Mutating a nanobody against an oomycete RanBD1 domain-containing protein

The surface this nanobody covers is made mostly of strands, with some loops and a little helix, and it mixes many lysines with aromatic and acidic side chains. It belongs to a RanBD1 domain-containing protein from Oomycota, and the sequence here may be just one domain of that protein.

Target: SDSPDDDCVFDAEKAKVFEFKKDEKRWADKGLHPLKVLVNKDSKKARILVRNEIGKIVLNSSLYKGMSIKAHETKGKKTGVIVSLQVDGAMTQYLLKVNAAKVDEFTKALEKAAASS

Starting nanobody: EVQLQASGGGLVQPGGSLRLSCAASGITFDDYYMSWYRQAPGKQREVVATIIGEDSPSYQDSVEGRFTISRDMAKNTVYLQMNSLKPEDTAVYFCNADDDFDLAIEYWGQGTQVTVSS

The two are predicted to dock like this:
Amino acid sequence: SDSPDDDCVFDAEKAKVFEFKKDEKRWADKGLHPLKVLVNKDSKKARILVRNEIGKIVLNSSLYKGMSIKAHETKGKKTGVIVSLQVDGAMTQYLLKVNAAKVDEFTKALEKAAASS
Amino acid sequence: EVQLQASGGGLVQPGGSLRLSCAASGITFDDYYMSWYRQAPGKQREVVATIIGEDSPSYQDSVEGRFTISRDMAKNTVYLQMNSLKPEDTAVYFCNADDDFDLAIEYWGQGTQVTVSS
């Protein structure tokens, strides 16, 4: 785990991260980085953590009960999820793409972690 | 053998324009996410623009409105139109192809130098 106080319940070595810009109606490219879903051992609060290669935060946002987790598909196959997360005081949509083989696992981890938050 | 050949770099004044090209062989762009990255001296390589799916381009915040990524399927070529260039755009630019379904499968072109200076 990247934090001794957290359990890592999902880990992707590479995830493409896109942030939706409402005012411009476009996806902003935040790059390709490792992604983790973390659950605090004591509080059971969950978050998505994305760091670049030198450890700087690209995304660090809490999950919450009732959050929408929508499948994103490429050529009829799931390749990621679209979620709404609070970043800098505003609810912002993120498209999080991972290897297609891991999308079901990723979705289930998010659903479980969000429910326990 | 997969090859990505980037070209079109050069020296321009602030406010000028350049068009980069990345010609591919050994793959078709339908099966890959195509991106441009850049690396300035002493900095980490960073994404500039990506084509998502067939027609939904995505850009780093600092280039939105100034740069346009596009592709020509008949020529198997990806372009980066760079307008209103600033000194901070100075970098080596690389084109990249990532497989749609397995992100460990990736290809990189050689870089092309873009220098924006008075």

Every structure and every change in binding comes from computer prediction, with nothing measured at the bench. Residues are numbered sequentially along each chain, without an antibody numbering scheme. Each candidate carries one mutation in the binder and is compared with the working design, the best one up to that point.

1. Problem: What does A104->E in CDR3 do to the starting design? Solution: Predicted affinity rises, and the mutation is kept. Alanine only grazes the target's K14 and N99, whereas glutamate lies against K14. A longer, acidic side chain probably suits that lysine well enough to outweigh the like charge of the target's nearby E13.

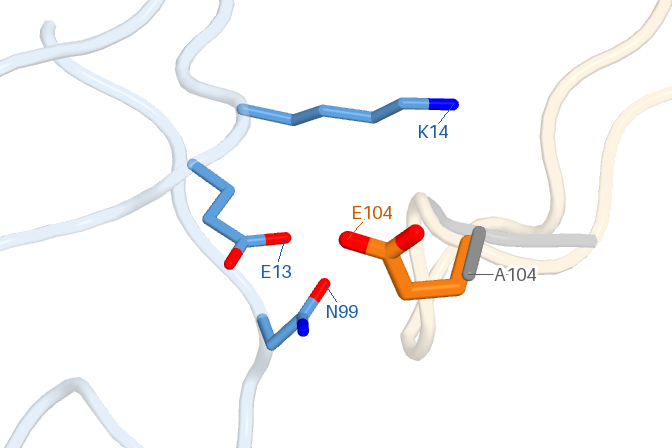
A104->E is shown with the target's E13, K14 and N99, with the old side chain in gray, the new one in orange and target residues in blue. Throughout, dashed lines are the polar contacts of just the one model drawn; the text counts only contacts that most of the models share.

2. Problem: How does the working design respond to S58->A in CDR2? Solution: Predicted affinity rises sharply, so this mutation is carried forward too. Serine rests against the target's F18 and W27, and alanine keeps those contacts while adding D29. A methyl group likely fits beside aromatic rings better than a hydroxyl, which is costly to shield from water.

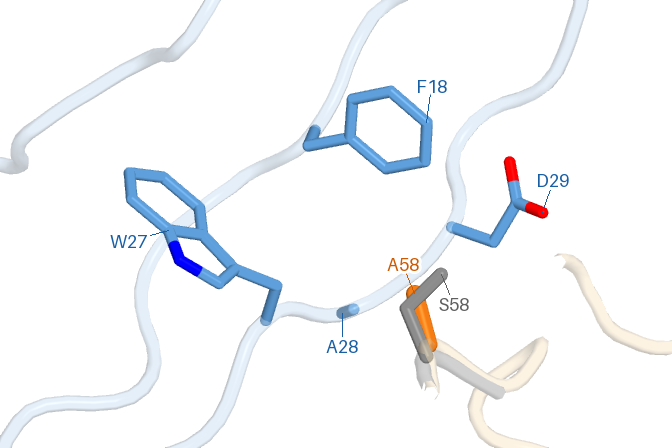
S58->A is shown with the target's F18, W27, A28 and D29.

3. Problem: What follows from L103->F in CDR3? Solution: Predicted affinity holds steady, and leucine stays. Both residues touch the target's K14, K16 and V98 and make backbone hydrogen bonds to K14 and N99. The ring also reaches L32 and K97. Elsewhere, the binder's E104 gains a salt bridge with K14, while its Q44 leaves the target's E53. The site seems to have room for a larger hydrophobic group without rewarding it.

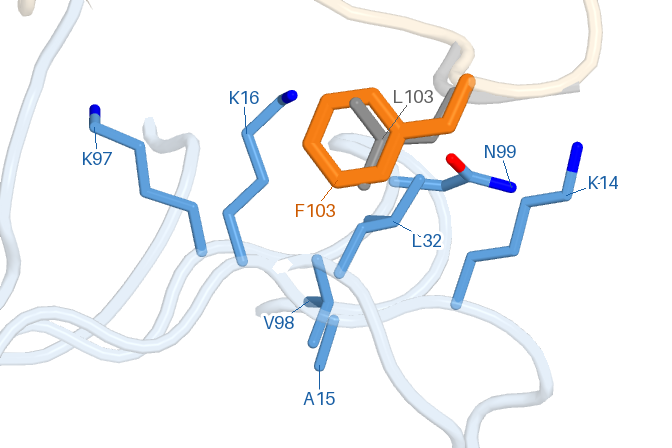
L103->F is shown with the target's K14, K16, L32, K97, V98 and N99.

4. Problem: How does Y33->N in CDR1 fare? Solution: There is little change in predicted affinity, so tyrosine remains. Tyrosine lies along the target's K16 and K97 and hydrogen-bonds to K97, while asparagine touches only K16. CDR3 may compensate: the binder's D100 gains a salt bridge with K97 and a hydrogen bond to T74, and E104 bonds to N99. Some other contacts go, including L103's backbone bond to the target's K14.

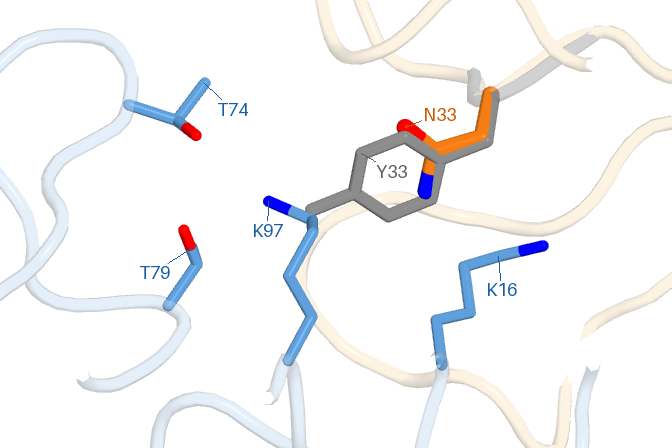
Y33->N is shown with the target's K16, T74, T79 and K97.

5. Problem: What is the effect of I52->V in CDR2? Solution: Predicted affinity falls steeply, and the mutation is dropped. Isoleucine meets both F18 and W27 of the target, but valine, one carbon shorter, meets only F18. Reaching across this aromatic patch appears to matter a great deal.

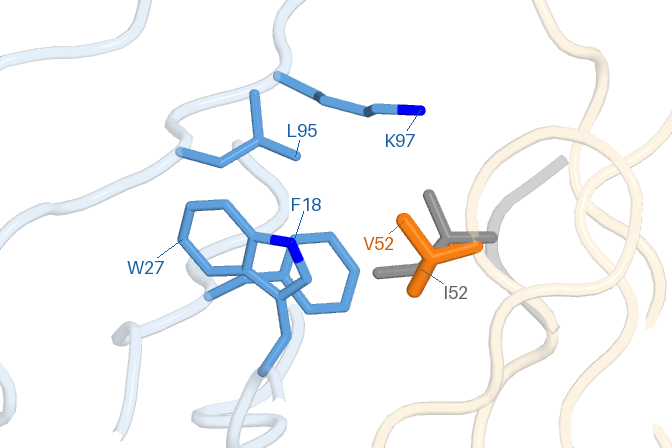
I52->V is shown with the target's F18, W27, L95 and K97.

6. Problem: Where does D30->E in CDR1 leave the design? Solution: Predicted affinity is essentially unchanged, and aspartate is retained. Either residue hydrogen-bonds to the target's K75 through its backbone, which plausibly explains why a slightly longer side chain of the same charge makes little difference.

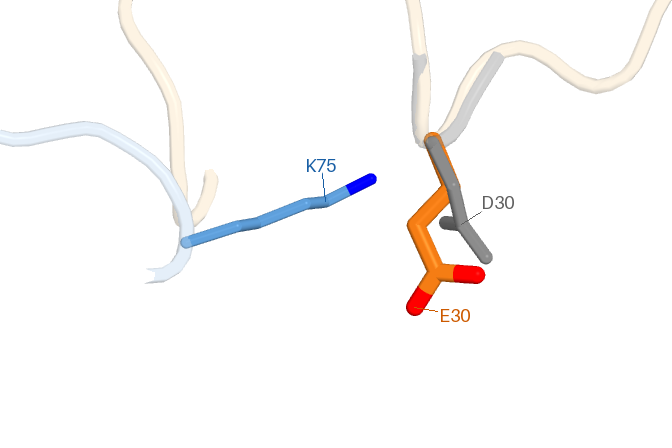
D30->E is shown with the target's K75.

7. Problem: What happens with Y59->K in CDR2? Solution: This candidate's predicted affinity falls, and it is set aside. The backbone-to-backbone hydrogen bond with the target's D29 survives. The binder's Q44 loses touch with the target's E53, but that also happens in candidates 3 and 4 at no evident cost. The contacts leave the fall unexplained, though added positive charge may be unwelcome near so many lysines.

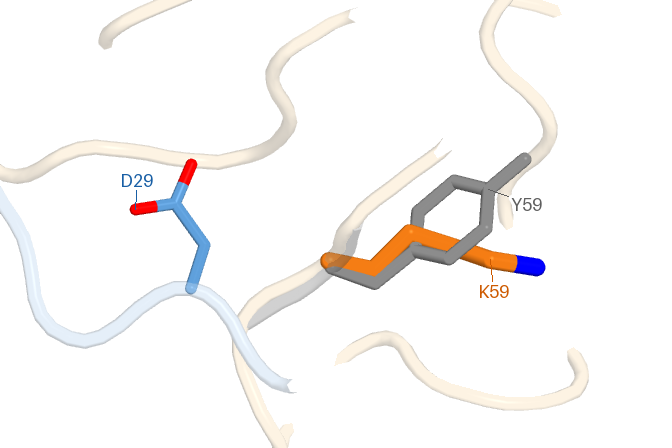
Y59->K is shown with the target's D29.

8. Problem: What does I52->T in CDR2 bring? Solution: It brings a large fall in predicted affinity, and isoleucine stays. The modelled pose shifts, taking position 52 away from the target's F18 and W27 to a faint contact with K30, G31 and H33. The binder's T50 also leaves F18, and L103 loses its backbone bond to K14. Short and polar, threonine is presumably a poor anchor for the aromatic patch.

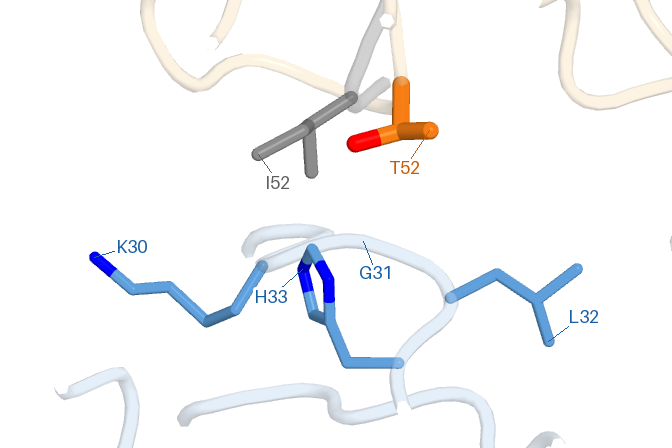
I52->T is shown with the target's K30, G31, L32 and H33, with the old binder laid onto the new pose.

9. Problem: How does T50->N in CDR2 compare with the working design? Solution: Predicted affinity falls a long way, so threonine is kept. It both touches the target's F18 and hydrogen-bonds to D29, and asparagine preserves only the F18 contact. The binder's L103 also loses its backbone bond to K14. Although asparagine can donate hydrogen bonds, its amide is probably badly placed for D29.

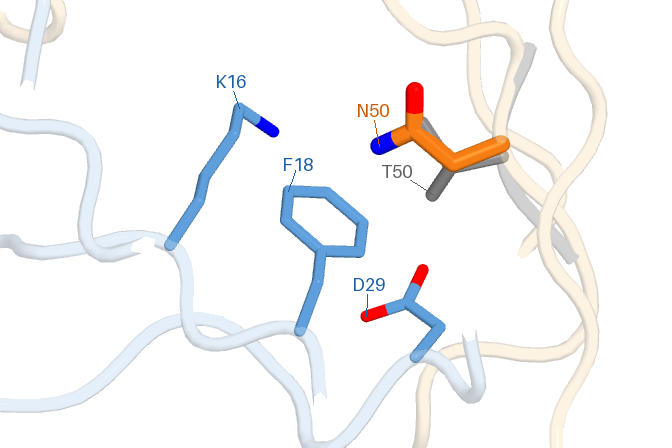
T50->N is shown with the target's K16, F18 and D29.

10. Problem: What comes of D98->Y in CDR3? Solution: Predicted affinity falls, and the working design stands. Aspartate sits against the target's K16 and forms a salt bridge with it. Tyrosine touches K16 and L32 but has no charge to offer. The lost pairing seems to be worth more than the extra packing and a new salt bridge from the binder's E104 to K14.

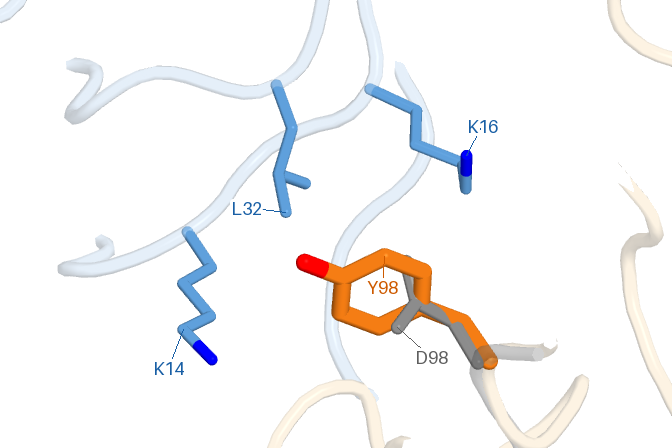
D98->Y is shown with the target's K14, K16 and L32.

11. Problem: How does the design respond to D100->G in CDR3? Solution: The fall in predicted affinity is large, and glycine is not adopted. Aspartate leans on the target's T74, whereas glycine leaves it and scarcely brushes T79. Removing the side chain likely opens a gap and may also make the loop floppier.

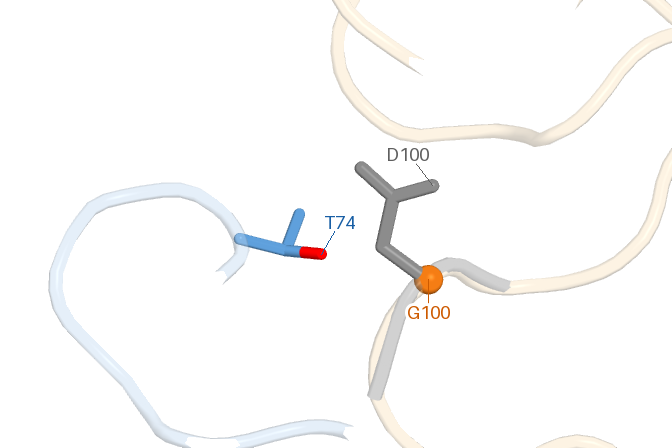
D100->G is shown with the target's T74.

12. Problem: What does Y33->F in CDR1 do? Solution: Predicted affinity falls, so tyrosine stays. The ring still meets the target's K16 and K97, but the hydrogen bond to K97 goes with the hydroxyl. K16 also changes partners, leaving the binder's D98 and L103 and bonding to T50. Asparagine lacks the K97 bond too, yet in that candidate D100 pairs with K97 and the D98 salt bridge survives. The cost here may therefore come from disturbing both lysines.

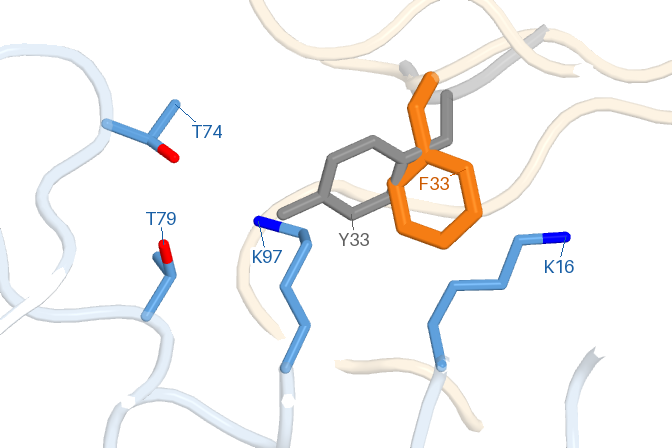
Y33->F is shown with the target's K16, T74, T79 and K97.

13. Problem: What is the result of D100->L in CDR3? Solution: Predicted affinity rises, and leucine joins the working design. It keeps aspartate's contact with the target's T74 and extends to K75. Meanwhile, the binder's D30 gives up its backbone bond to K75, and F101 leaves T74. Taken with the glycine result, this suggests that the position needs bulk more than charge, with leucine covering the nonpolar parts of threonine and lysine.

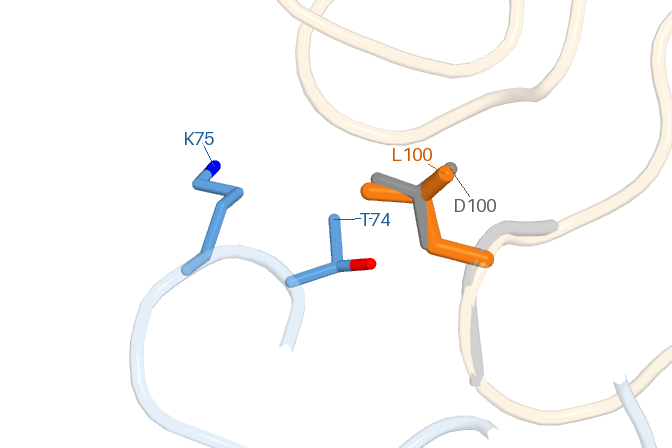
D100->L is shown with the target's T74 and K75.

14. Problem: How does D30->W in CDR1 turn out? Solution: Predicted affinity falls heavily, and the mutation is discarded. By now aspartate only skims the target's K75. Tryptophan presses against it, but the pose shifts and the binder's E104 loses contact with K14. Since glutamate was tolerated earlier, the ring's bulk or the missing negative charge may be responsible.

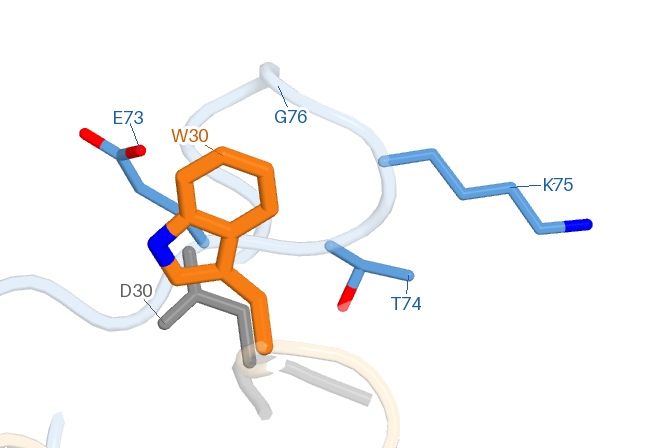
D30->W is shown with the target's E73, T74, K75 and G76, with the old binder laid onto the new pose.

15. Problem: What follows from S35->N in CDR1? Solution: Predicted affinity falls markedly, and serine remains. Serine hardly reaches the target's K16, while asparagine hydrogen-bonds to it. However, the binder's L103 trades K16 for A15, and its V47 loses the target's G31. The larger side chain may crowd the area, so that the new bond comes at the expense of existing packing.

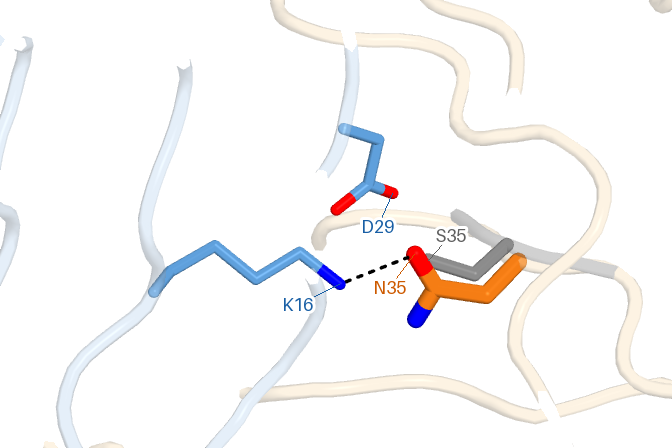
S35->N is shown with the target's K16 and D29.

16. Problem: What is the effect of L103->V in CDR3? Solution: A steep fall in predicted affinity leaves leucine in place. Valine still touches the target's K14, K16 and V98, adds L32 and keeps the backbone bond to N99, but loses the one to K14. New contacts from the binder's D30 and F101 to K75, and from D102 to N99, do not make up for it. Candidate 4 loses the same K14 bond without harm, so that loss is an incomplete explanation. Unlike leucine and phenylalanine, valine branches next to the backbone, which may strain the loop.

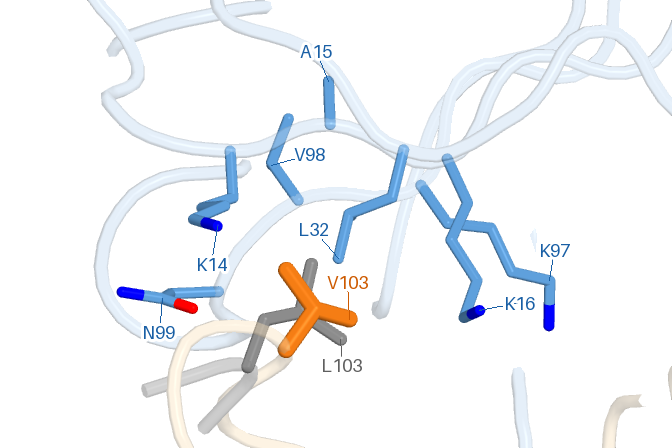
L103->V is shown with the target's K14, K16, L32, K97, V98 and N99.

17. Problem: How does Y59->M in CDR2 fare? Solution: Predicted affinity stays about level, and tyrosine is retained. The backbone bond with the target's D29 persists, while the binder's I52 gains contact with L95 and its E64 with E24. The ring thus looks dispensable, which fits the idea that charge is lysine's drawback here.

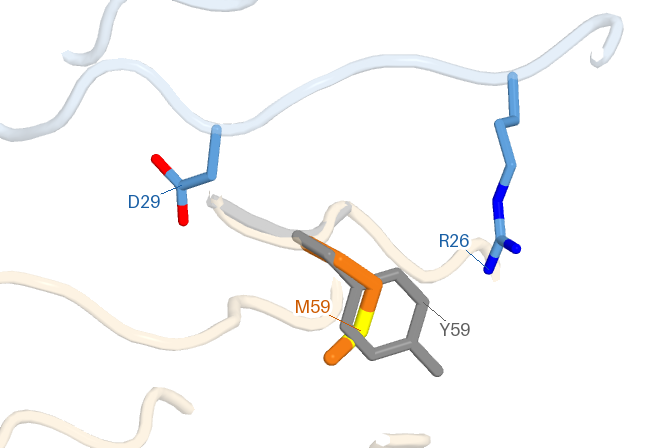
Y59->M is shown with the target's R26 and D29.

The best design overall combines A104->E, S58->A and D100->L. Its predicted affinity is far above that of the start, and its interface is modelled with confidence.

Final design: EVQLQASGGGLVQPGGSLRLSCAASGITFDDYYMSWYRQAPGKQREVVATIIGEDSPAYQDSVEGRFTISRDMAKNTVYLQMNSLKPEDTAVYFCNADDLFDLEIEYWGQGTQVTVSS

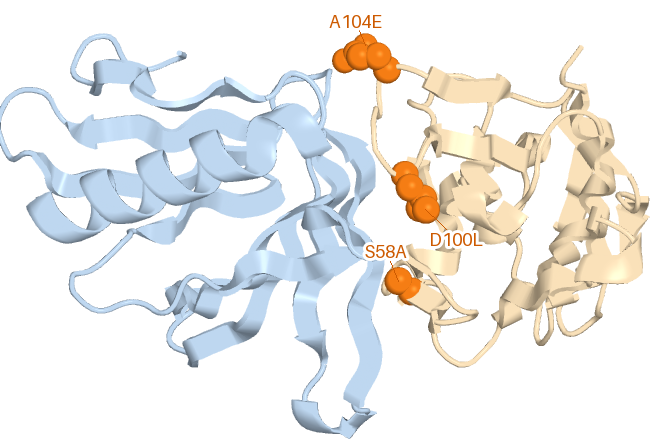
The whole final complex is shown with the target in pale blue, the binder in pale orange and the side chains that differ from the start as orange spheres.

Against the target's F18 and W27, the predictions favor nonpolar side chains of well-matched size: isoleucine at binder position 52 and alanine at 58. Beside them, the binder's T50 hydrogen-bonds to D29, and position 59 holds D29 through its backbone, with either tyrosine or methionine.

Around the target's lysines, the predictions favor acidic partners and snug packing. The binder's D98 pairs with K16, E104 lies against K14, and Y33 bonds to K97, though asparagine is tolerated there. Position 100 does best with leucine over T74 and K75, and position 103 accepts leucine or phenylalanine. The binder's F101 and the salt bridges from D31, D61, E64 and E106 also contribute contacts, but no candidate tests them.

The predictions argue against shorter side chains at 52, glycine at 100, valine at 103, asparagine at 35 or 50, tryptophan at 30 and lysine at 59. They also disfavor removing the hydroxyl of Y33 or trading the charge of D98 for a ring. On this surface, a new contact is a poor guide to predicted affinity when it displaces those already in place.